Interviewer: The target is the S-Ena type endospore appendage from Bacillaceae, with this sequence: MKVNIPTEMSGPIVCNSTCGNLLLTDQVPSLKIWKARISMDATVTISVFNSAMSTASVRVLVNRNDESPVEFSVPSGNTLSATVDAAESIIVFGIDTGRTEGKYYLEVCFPVICDDKRKKKKINKKNATRNPAIVK

The starting binder is this nanobody: QVQLVESGGGLVQAGGSLRLSCAASGFIDRVVYLNWFRRAPGKEREFVAAISRIDDRTFYTDSVQGRFTISRDHAKNTVSLQMNSLRPEDTAVYYCAAGNGGPGYDLDYWGQGTRVTVSA

Folding the sequences together gives this model.
Amino acid sequence: MKVNIPTEMSGPIVCNSTCGNLLLTDQVPSLKIWKARISMDATVTISVFNSAMSTASVRVLVNRNDESPVEFSVPSGNTLSATVDAAESIIVFGIDTGRTEGKYYLEVCFPVICDDKRKKKKINKKNATRNPAIVK
Amino acid sequence: QVQLVESGGGLVQAGGSLRLSCAASGFIDRVVYLNWFRRAPGKEREFVAAISRIDDRTFYTDSVQGRFTISRDHAKNTVSLQMNSLRPEDTAVYYCAAGNGGPGYDLDYWGQGTRVTVSA
């Protein structure tokens, strides 16, 4: 081993976790339950429980930076999980019409460079998006 | 990532029909909902219709319900909007858009738009 490589100047890995309820109906058929604030090289572990009382499966889509997304379905009564590198966002949605209820647990881990946190830098880097400027 | 190109706009008389098409390419599996929006002169863009890539469920704004039909061709990755019984107030630039936040919400990708003019 070696270590290996001296990783230059990387800061600590920070991990945050959150959990929440899911209720998906025909009126609210999907939810974006997490989105990276910027391209932060995050690894996420997403766990989704679908209640046995639900009438449909829950589908989970994890979009990744510059790679194909990871998708999986959770049948009612079950919990399934995935750990996904380079995650950009997580969407949960119901398949077909129906009602699904459940819970999720999410852990997000990413490296942080300690000295750069004060530089408010690029909160506003997306001048090229078609967001509000196009709408108005 | 995802590219959207609309076509099919034009001039049509009230009561007539028009079919818009949107070709989607790139990483289209990143998005769940394919949408049509429109922007009338002097107004903000508004949601018209959406279809889920996963199960083909459709969603419409009230003013077009029963007159417009959104559909997909899975083999060609195209989304169409069949517009029947057109009225002058349907005059707008129509945009194809795609995202994941629910029908009509959190749209990350937009086309350039195609103009539809409905004359009295």

All structures and binding outcomes discussed here are computed predictions, not measurements.

Numbering sequentially along each chain, what does the binder mutation D108Q do in CDR3?

Designer: It is expected to reduce affinity, so the starting sequence remains the working design. Binder D108 only grazes target K32, yet the glutamine variant cannot be placed reliably on the target. Losing a negative charge near that lysine may matter, but so faint a contact explains little.

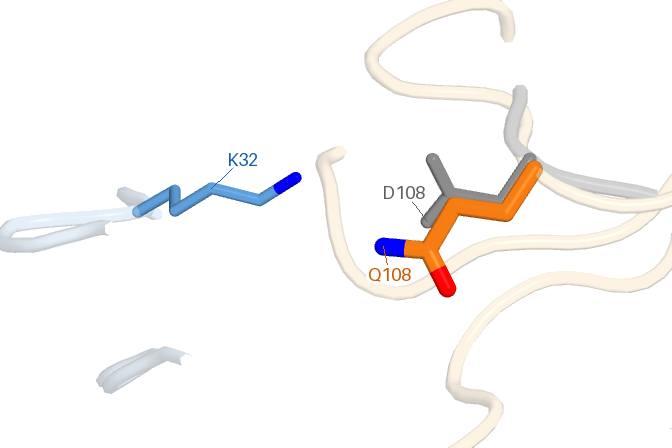
D108Q near target K32, with the old side chain gray, the new one orange and target residues blue. Here and below, any dashes link polar atoms that lie close in one sampled model; the discussion ignores those that don't recur across predictions.

Interviewer: What about R30S in CDR1?

Designer: That variant is predicted to bind worse. Binder R30 forms a salt bridge with target E88, rests against target N63, and makes backbone-mediated hydrogen bonds with target N63 and R64. Serine lacks both the reach and the charge, which probably explains why no dependable pose emerges. The arginine stays.

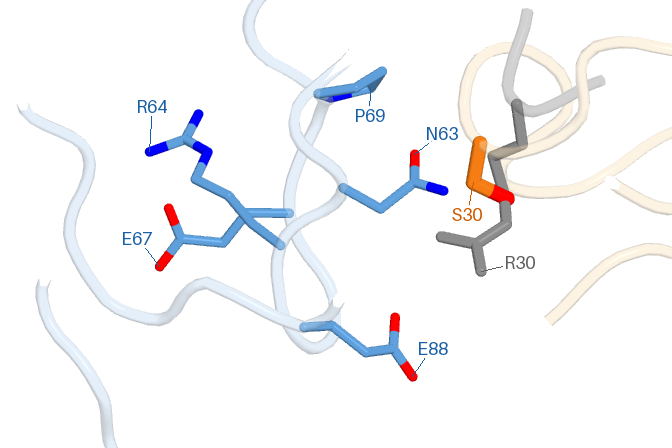
R30S with target N63, R64 and E88.

Interviewer: And G102S in CDR3?

Designer: This mutation is expected to enhance affinity. The glycine hydrogen-bonds to target S30 through its backbone. Serine offers a side-chain hydrogen bond to the backbone of that residue and also sits against target P29, while binder D108 gains a salt bridge with target K32. A small polar side chain seems to suit this spot, and G102S enters the working design.

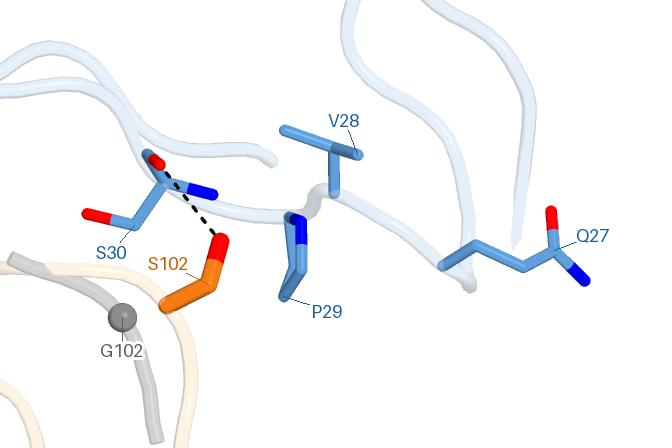
G102S beside target Q27, V28, P29 and S30.

Interviewer: How do D55R and R57S fare together in CDR2?

Designer: The pair is predicted to bind worse and is set aside. Binder D55 hydrogen-bonds to the backbone of target D96 despite their like charges; R55 instead forms a salt bridge with it and touches target I95. But S57 gives up everything binder R57 supplies: a salt bridge to target D26, a hydrogen bond to the target D96 backbone, and packing against target D96 and T97. Those losses may outweigh the gain, though the two mutations cannot be judged separately.

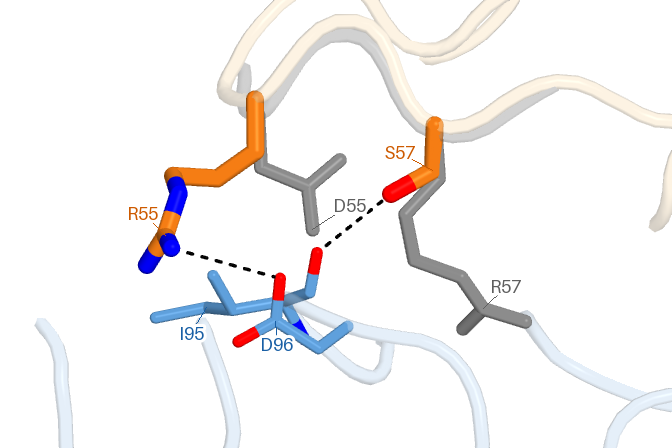
D55R and R57S near target I95 and D96.

Interviewer: What happens with D29M in CDR1?

Designer: It is expected to reduce affinity sharply, so the aspartate stays. Both side chains lie against target P69. Elsewhere, binder D55 picks up contact with target I95, and binder D108 loses its salt bridge to target K32. These changes do not readily account for such a large drop.

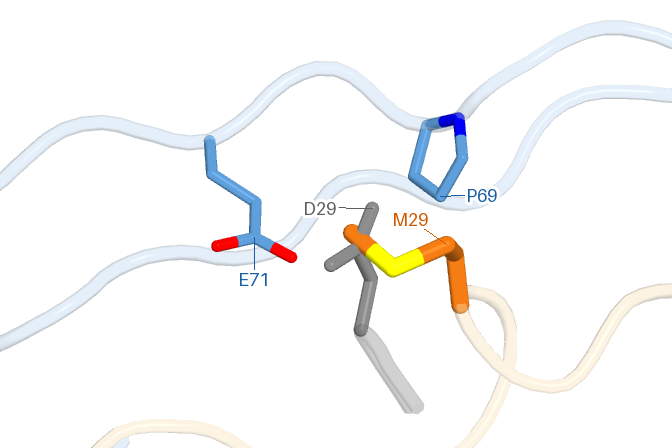
D29M with target P69 and E71.

Interviewer: Back in CDR3, what does S102Y do?

Designer: The variant is predicted to bind far worse. Binder S102 fits against target P29 and bonds to the backbone of target S30, whereas tyrosine yields no trustworthy arrangement of the complex. Since serine outperforms both glycine and tyrosine, I infer there is room for only a small side chain. Serine is kept.

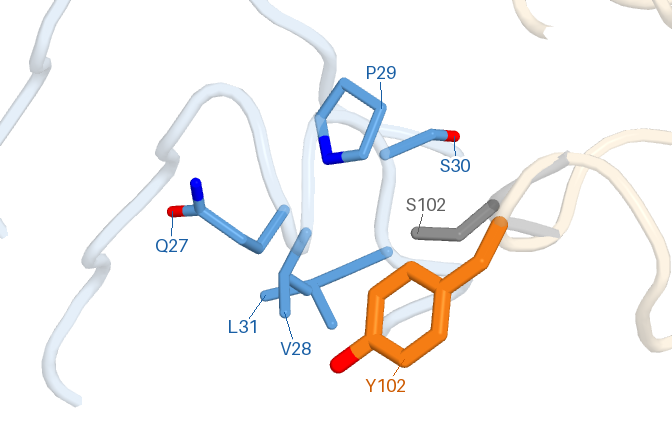
S102Y alongside target residues Q27 through L31.

Interviewer: Suppose D55E in CDR2 is combined with D108G in CDR3?

Designer: Together they are expected to reduce affinity greatly, and neither is adopted. In the working design, binder D55 bonds to the target D96 backbone and binder D108 pairs with target K32. A longer acid could misplace the first contact, and glycine cannot make the second, but the variant's pose is too uncertain to tell what matters.

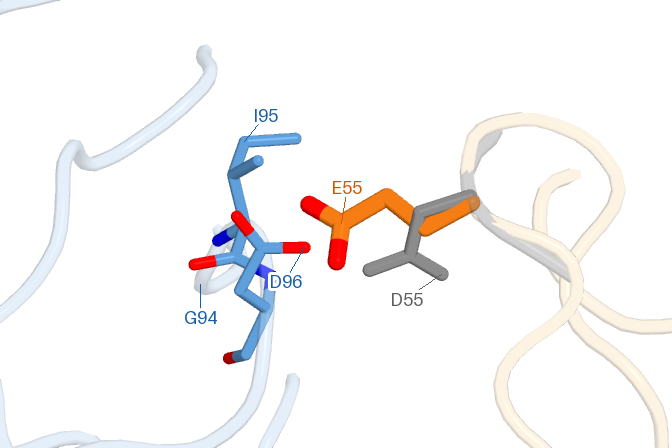
D55E near target G94, I95 and D96.

Interviewer: How about Y33S in CDR1?

Designer: Predicted affinity is essentially unchanged. Binder Y33 leans on target S30, while serine finds no lasting contact. Meanwhile, binder S52 and D55 come against target F93, and binder I54 against target R59, which may compensate. The ring looks dispensable, but without a gain the working design keeps it.

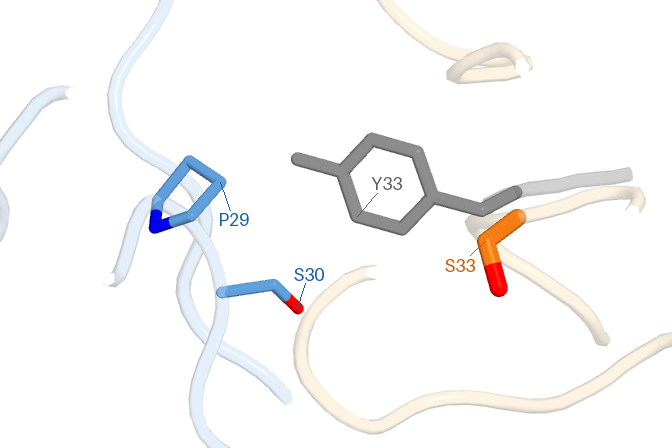
Y33S beside target P29 and S30.

Interviewer: What comes of R53K in CDR2?

Designer: It is predicted to bind much worse. Binder R53 makes a salt bridge with target E71, but lysine holds no steady contact despite carrying the same charge. Binder G101 and S102 gain backbone hydrogen bonds to target S30, while binder Y33 loses its packing there. Arginine's longer reach and broad guanidinium group seem necessary for the salt bridge, so it stays.

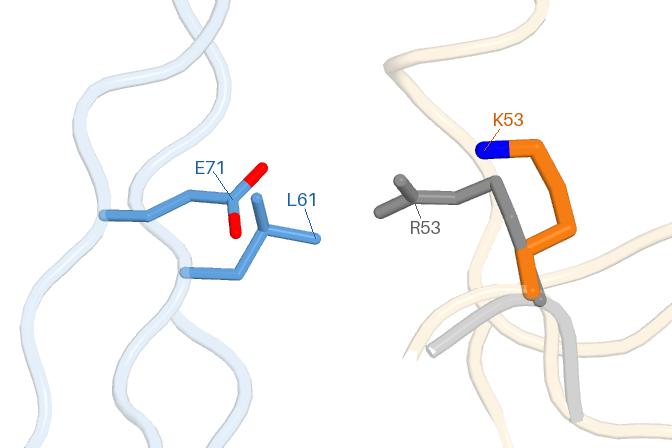
R53K with target L61 and E71.

Interviewer: And D106V in CDR3?

Designer: That is expected to reduce affinity and is not carried forward. Binder D106 forms a salt bridge with target K32, and valine makes no consistent contact. The likely cost is a charge pair removed with no hydrophobic packing in return.

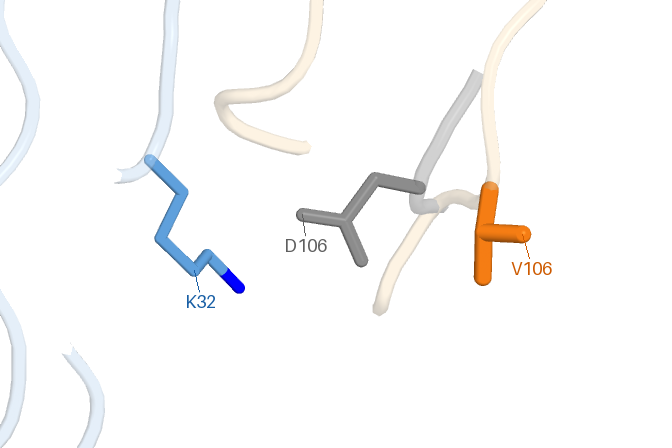
D106V near target K32.

Interviewer: What if D29F in CDR1 comes with N100I in CDR3?

Designer: This variant is predicted to bind far worse, and the working design stands. Binder D29 rests on target P69, while binder N100 touches target I91 and hydrogen-bonds through its backbone to target S30. With both replaced by bulkier hydrophobic residues, no reliable binding mode appears. Either mutation, or both, could be responsible.

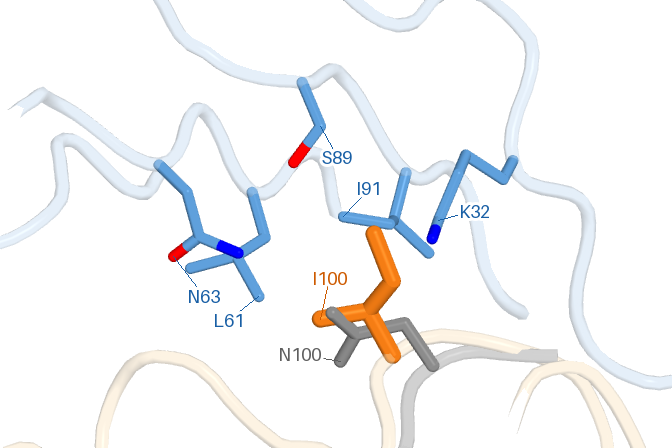
N100I among target K32, L61, N63, S89 and I91.

Interviewer: What does D55T do by itself in CDR2?

Designer: It is expected to reduce affinity. Threonine trades the hydrogen bond to the target D96 backbone for packing against target I95. The binder also shifts, and its D108 loses the salt bridge to target K32. Aspartate is retained; its hydrogen bond may help position the loop enough to justify having two acids close together.

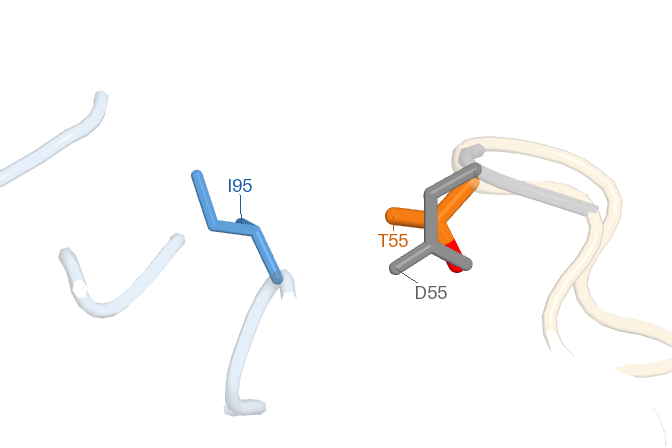
D55T beside target I95.

Interviewer: How does N100S in CDR3 compare?

Designer: It is predicted to bind about as well as the working design, which keeps asparagine. Serine preserves both the backbone hydrogen bond to target S30 and the packing against target I91. A backbone bond needs no particular side chain, so the amide appears unnecessary.

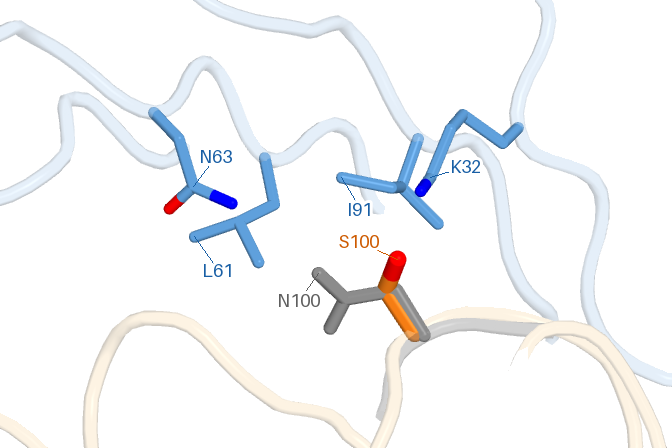
N100S with target K32, L61, N63 and I91.

Interviewer: And D29W in CDR1?

Designer: Tryptophan is expected to reduce affinity severely and is dropped. Where aspartate sits against target P69, this variant has no convincing pose. Methionine, tryptophan and, in a pair, phenylalanine all fare badly, suggesting that this position disfavors hydrophobic bulk, benefits from the acid, or both.

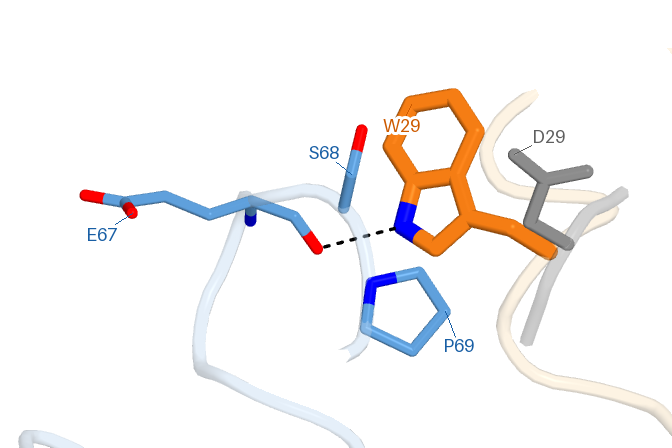
D29W near target E67, S68 and P69.

Interviewer: What about F59V in CDR2 with P103Y in CDR3?

Designer: The combination is predicted to bind much worse, so both original residues remain. Binder F59 and P103 each press against target P29, and the variant cannot be positioned with confidence. Valine removes an aromatic face, while tyrosine adds bulk and releases proline's constraint on the loop. Either could spoil the fit.

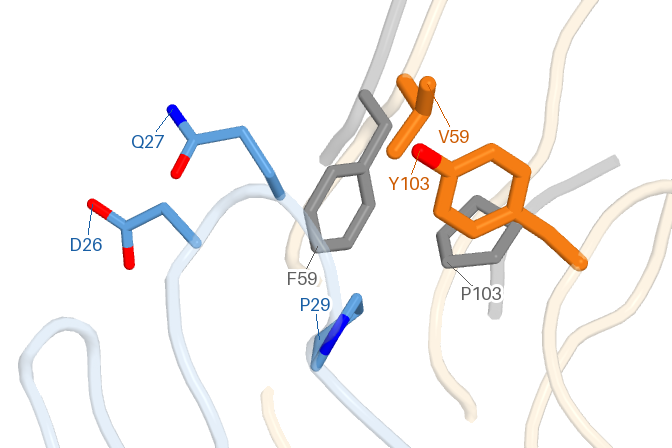
F59V and P103Y with target D26, Q27 and P29.

Interviewer: What is the result of N100T in CDR3?

Designer: It is expected to enhance affinity, and it joins the working design. Threonine keeps the backbone hydrogen bond to target S30 and the contact with target I91. Binder Y33 moves from target S30 to P29, and binder I54 gains contact with target R59, while binder D106 and D108 both lose their salt bridges to target K32. Threonine's extra methyl group may fill the space better than serine does, but the contacts alone do not explain the gain.

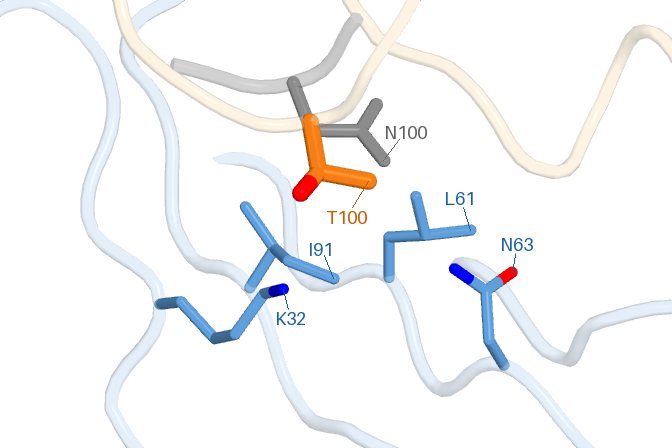
N100T among target K32, L61, N63 and I91.

Interviewer: How do Y33I in CDR1 and S102F in CDR3 do together?

Designer: They are expected to reduce affinity steeply and are left out. Binder Y33 and S102 both touch target P29, and the serine also bonds to the target S30 backbone. The variant has no credible pose. Crowding by phenylalanine would agree with the S102Y result, although Y33I may contribute too.

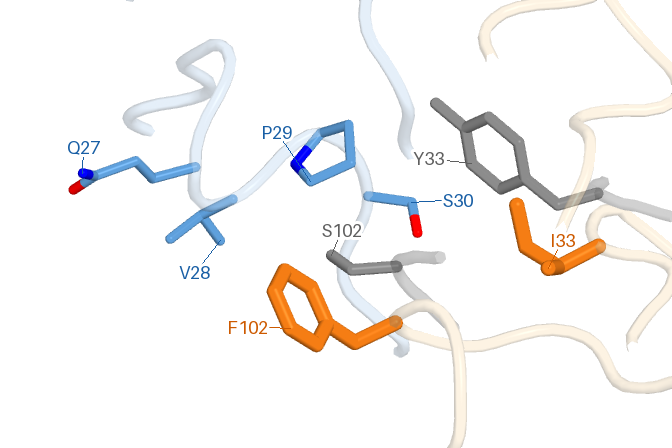
Y33I and S102F beside target Q27, V28, P29 and S30.

Interviewer: And S52Q with I54T, both in CDR2?

Designer: This variant is predicted to bind better and becomes the working design. Binder S52 has no stable contact, whereas glutamine reaches target F93. At binder position 54, threonine keeps isoleucine's contact with target F93 but loses the one with target R59. Fuller packing around the aromatic ring is a plausible reason, though neither mutation can take the credit alone.

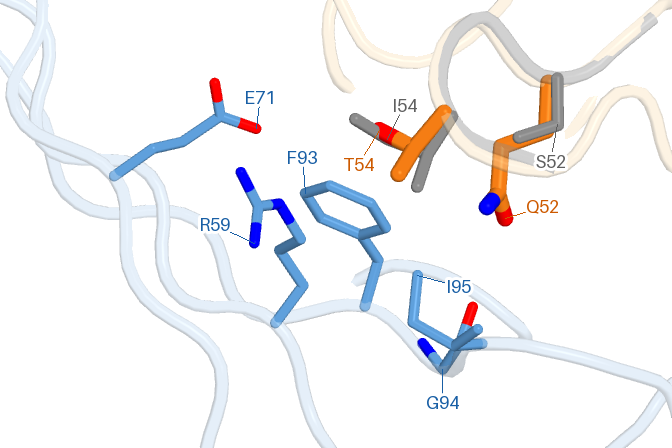
S52Q and I54T with target R59, E71, F93, G94 and I95.

Interviewer: Which design comes out best overall?

Designer: The one carrying S52Q, I54T, N100T and G102S, which is predicted to bind far better than the start and has a confidently modelled interface. Its sequence is: QVQLVESGGGLVQAGGSLRLSCAASGFIDRVVYLNWFRRAPGKEREFVAAIQRTDDRTFYTDSVQGRFTISRDHAKNTVSLQMNSLRPEDTAVYYCAAGTGSPGYDLDYWGQGTRVTVSA

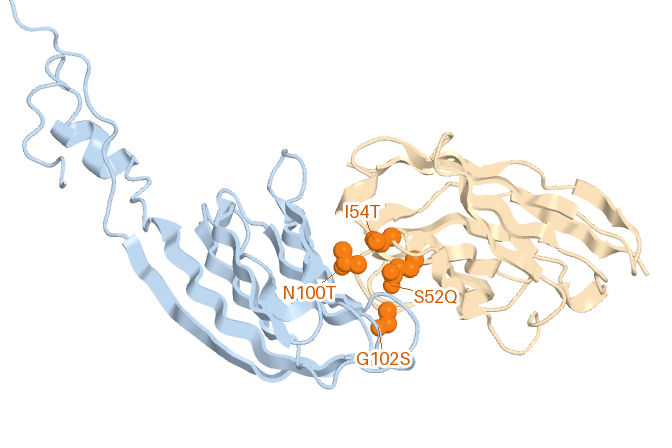
The final complex, with the target pale blue, the binder pale orange and side chains that differ from the start as orange spheres.

Interviewer: So what does this target want from a binder?

Designer: The predictions favor arginines that reach the target's acids: binder R30 to target E88, binder R53 to target E71, and binder R57 to target D26. Even lysine is a poor substitute at 53, while R57 is changed only as part of a pair. They also favor aspartate at binder 55, bonding to the target D96 backbone despite the like charge.

Packing centers on target F93, met by binder V32, Q52 and T54, and on target P29, met by binder Y33, F59, S102 and P103, although Y33 appears replaceable by serine. In CDR3, small hydroxyl-bearing residues do best: threonine at binder 100 against target I91, and serine at binder 102 bonding to the target S30 backbone.

The predictions argue against large hydrophobic residues at binder 29, aromatic rings at 102, and the combination of F59V and P103Y. The tested replacements of binder D106 and D108 are also expected to reduce affinity, though the best design keeps neither salt bridge to target K32. A residue with little visible contact is therefore not necessarily free to change.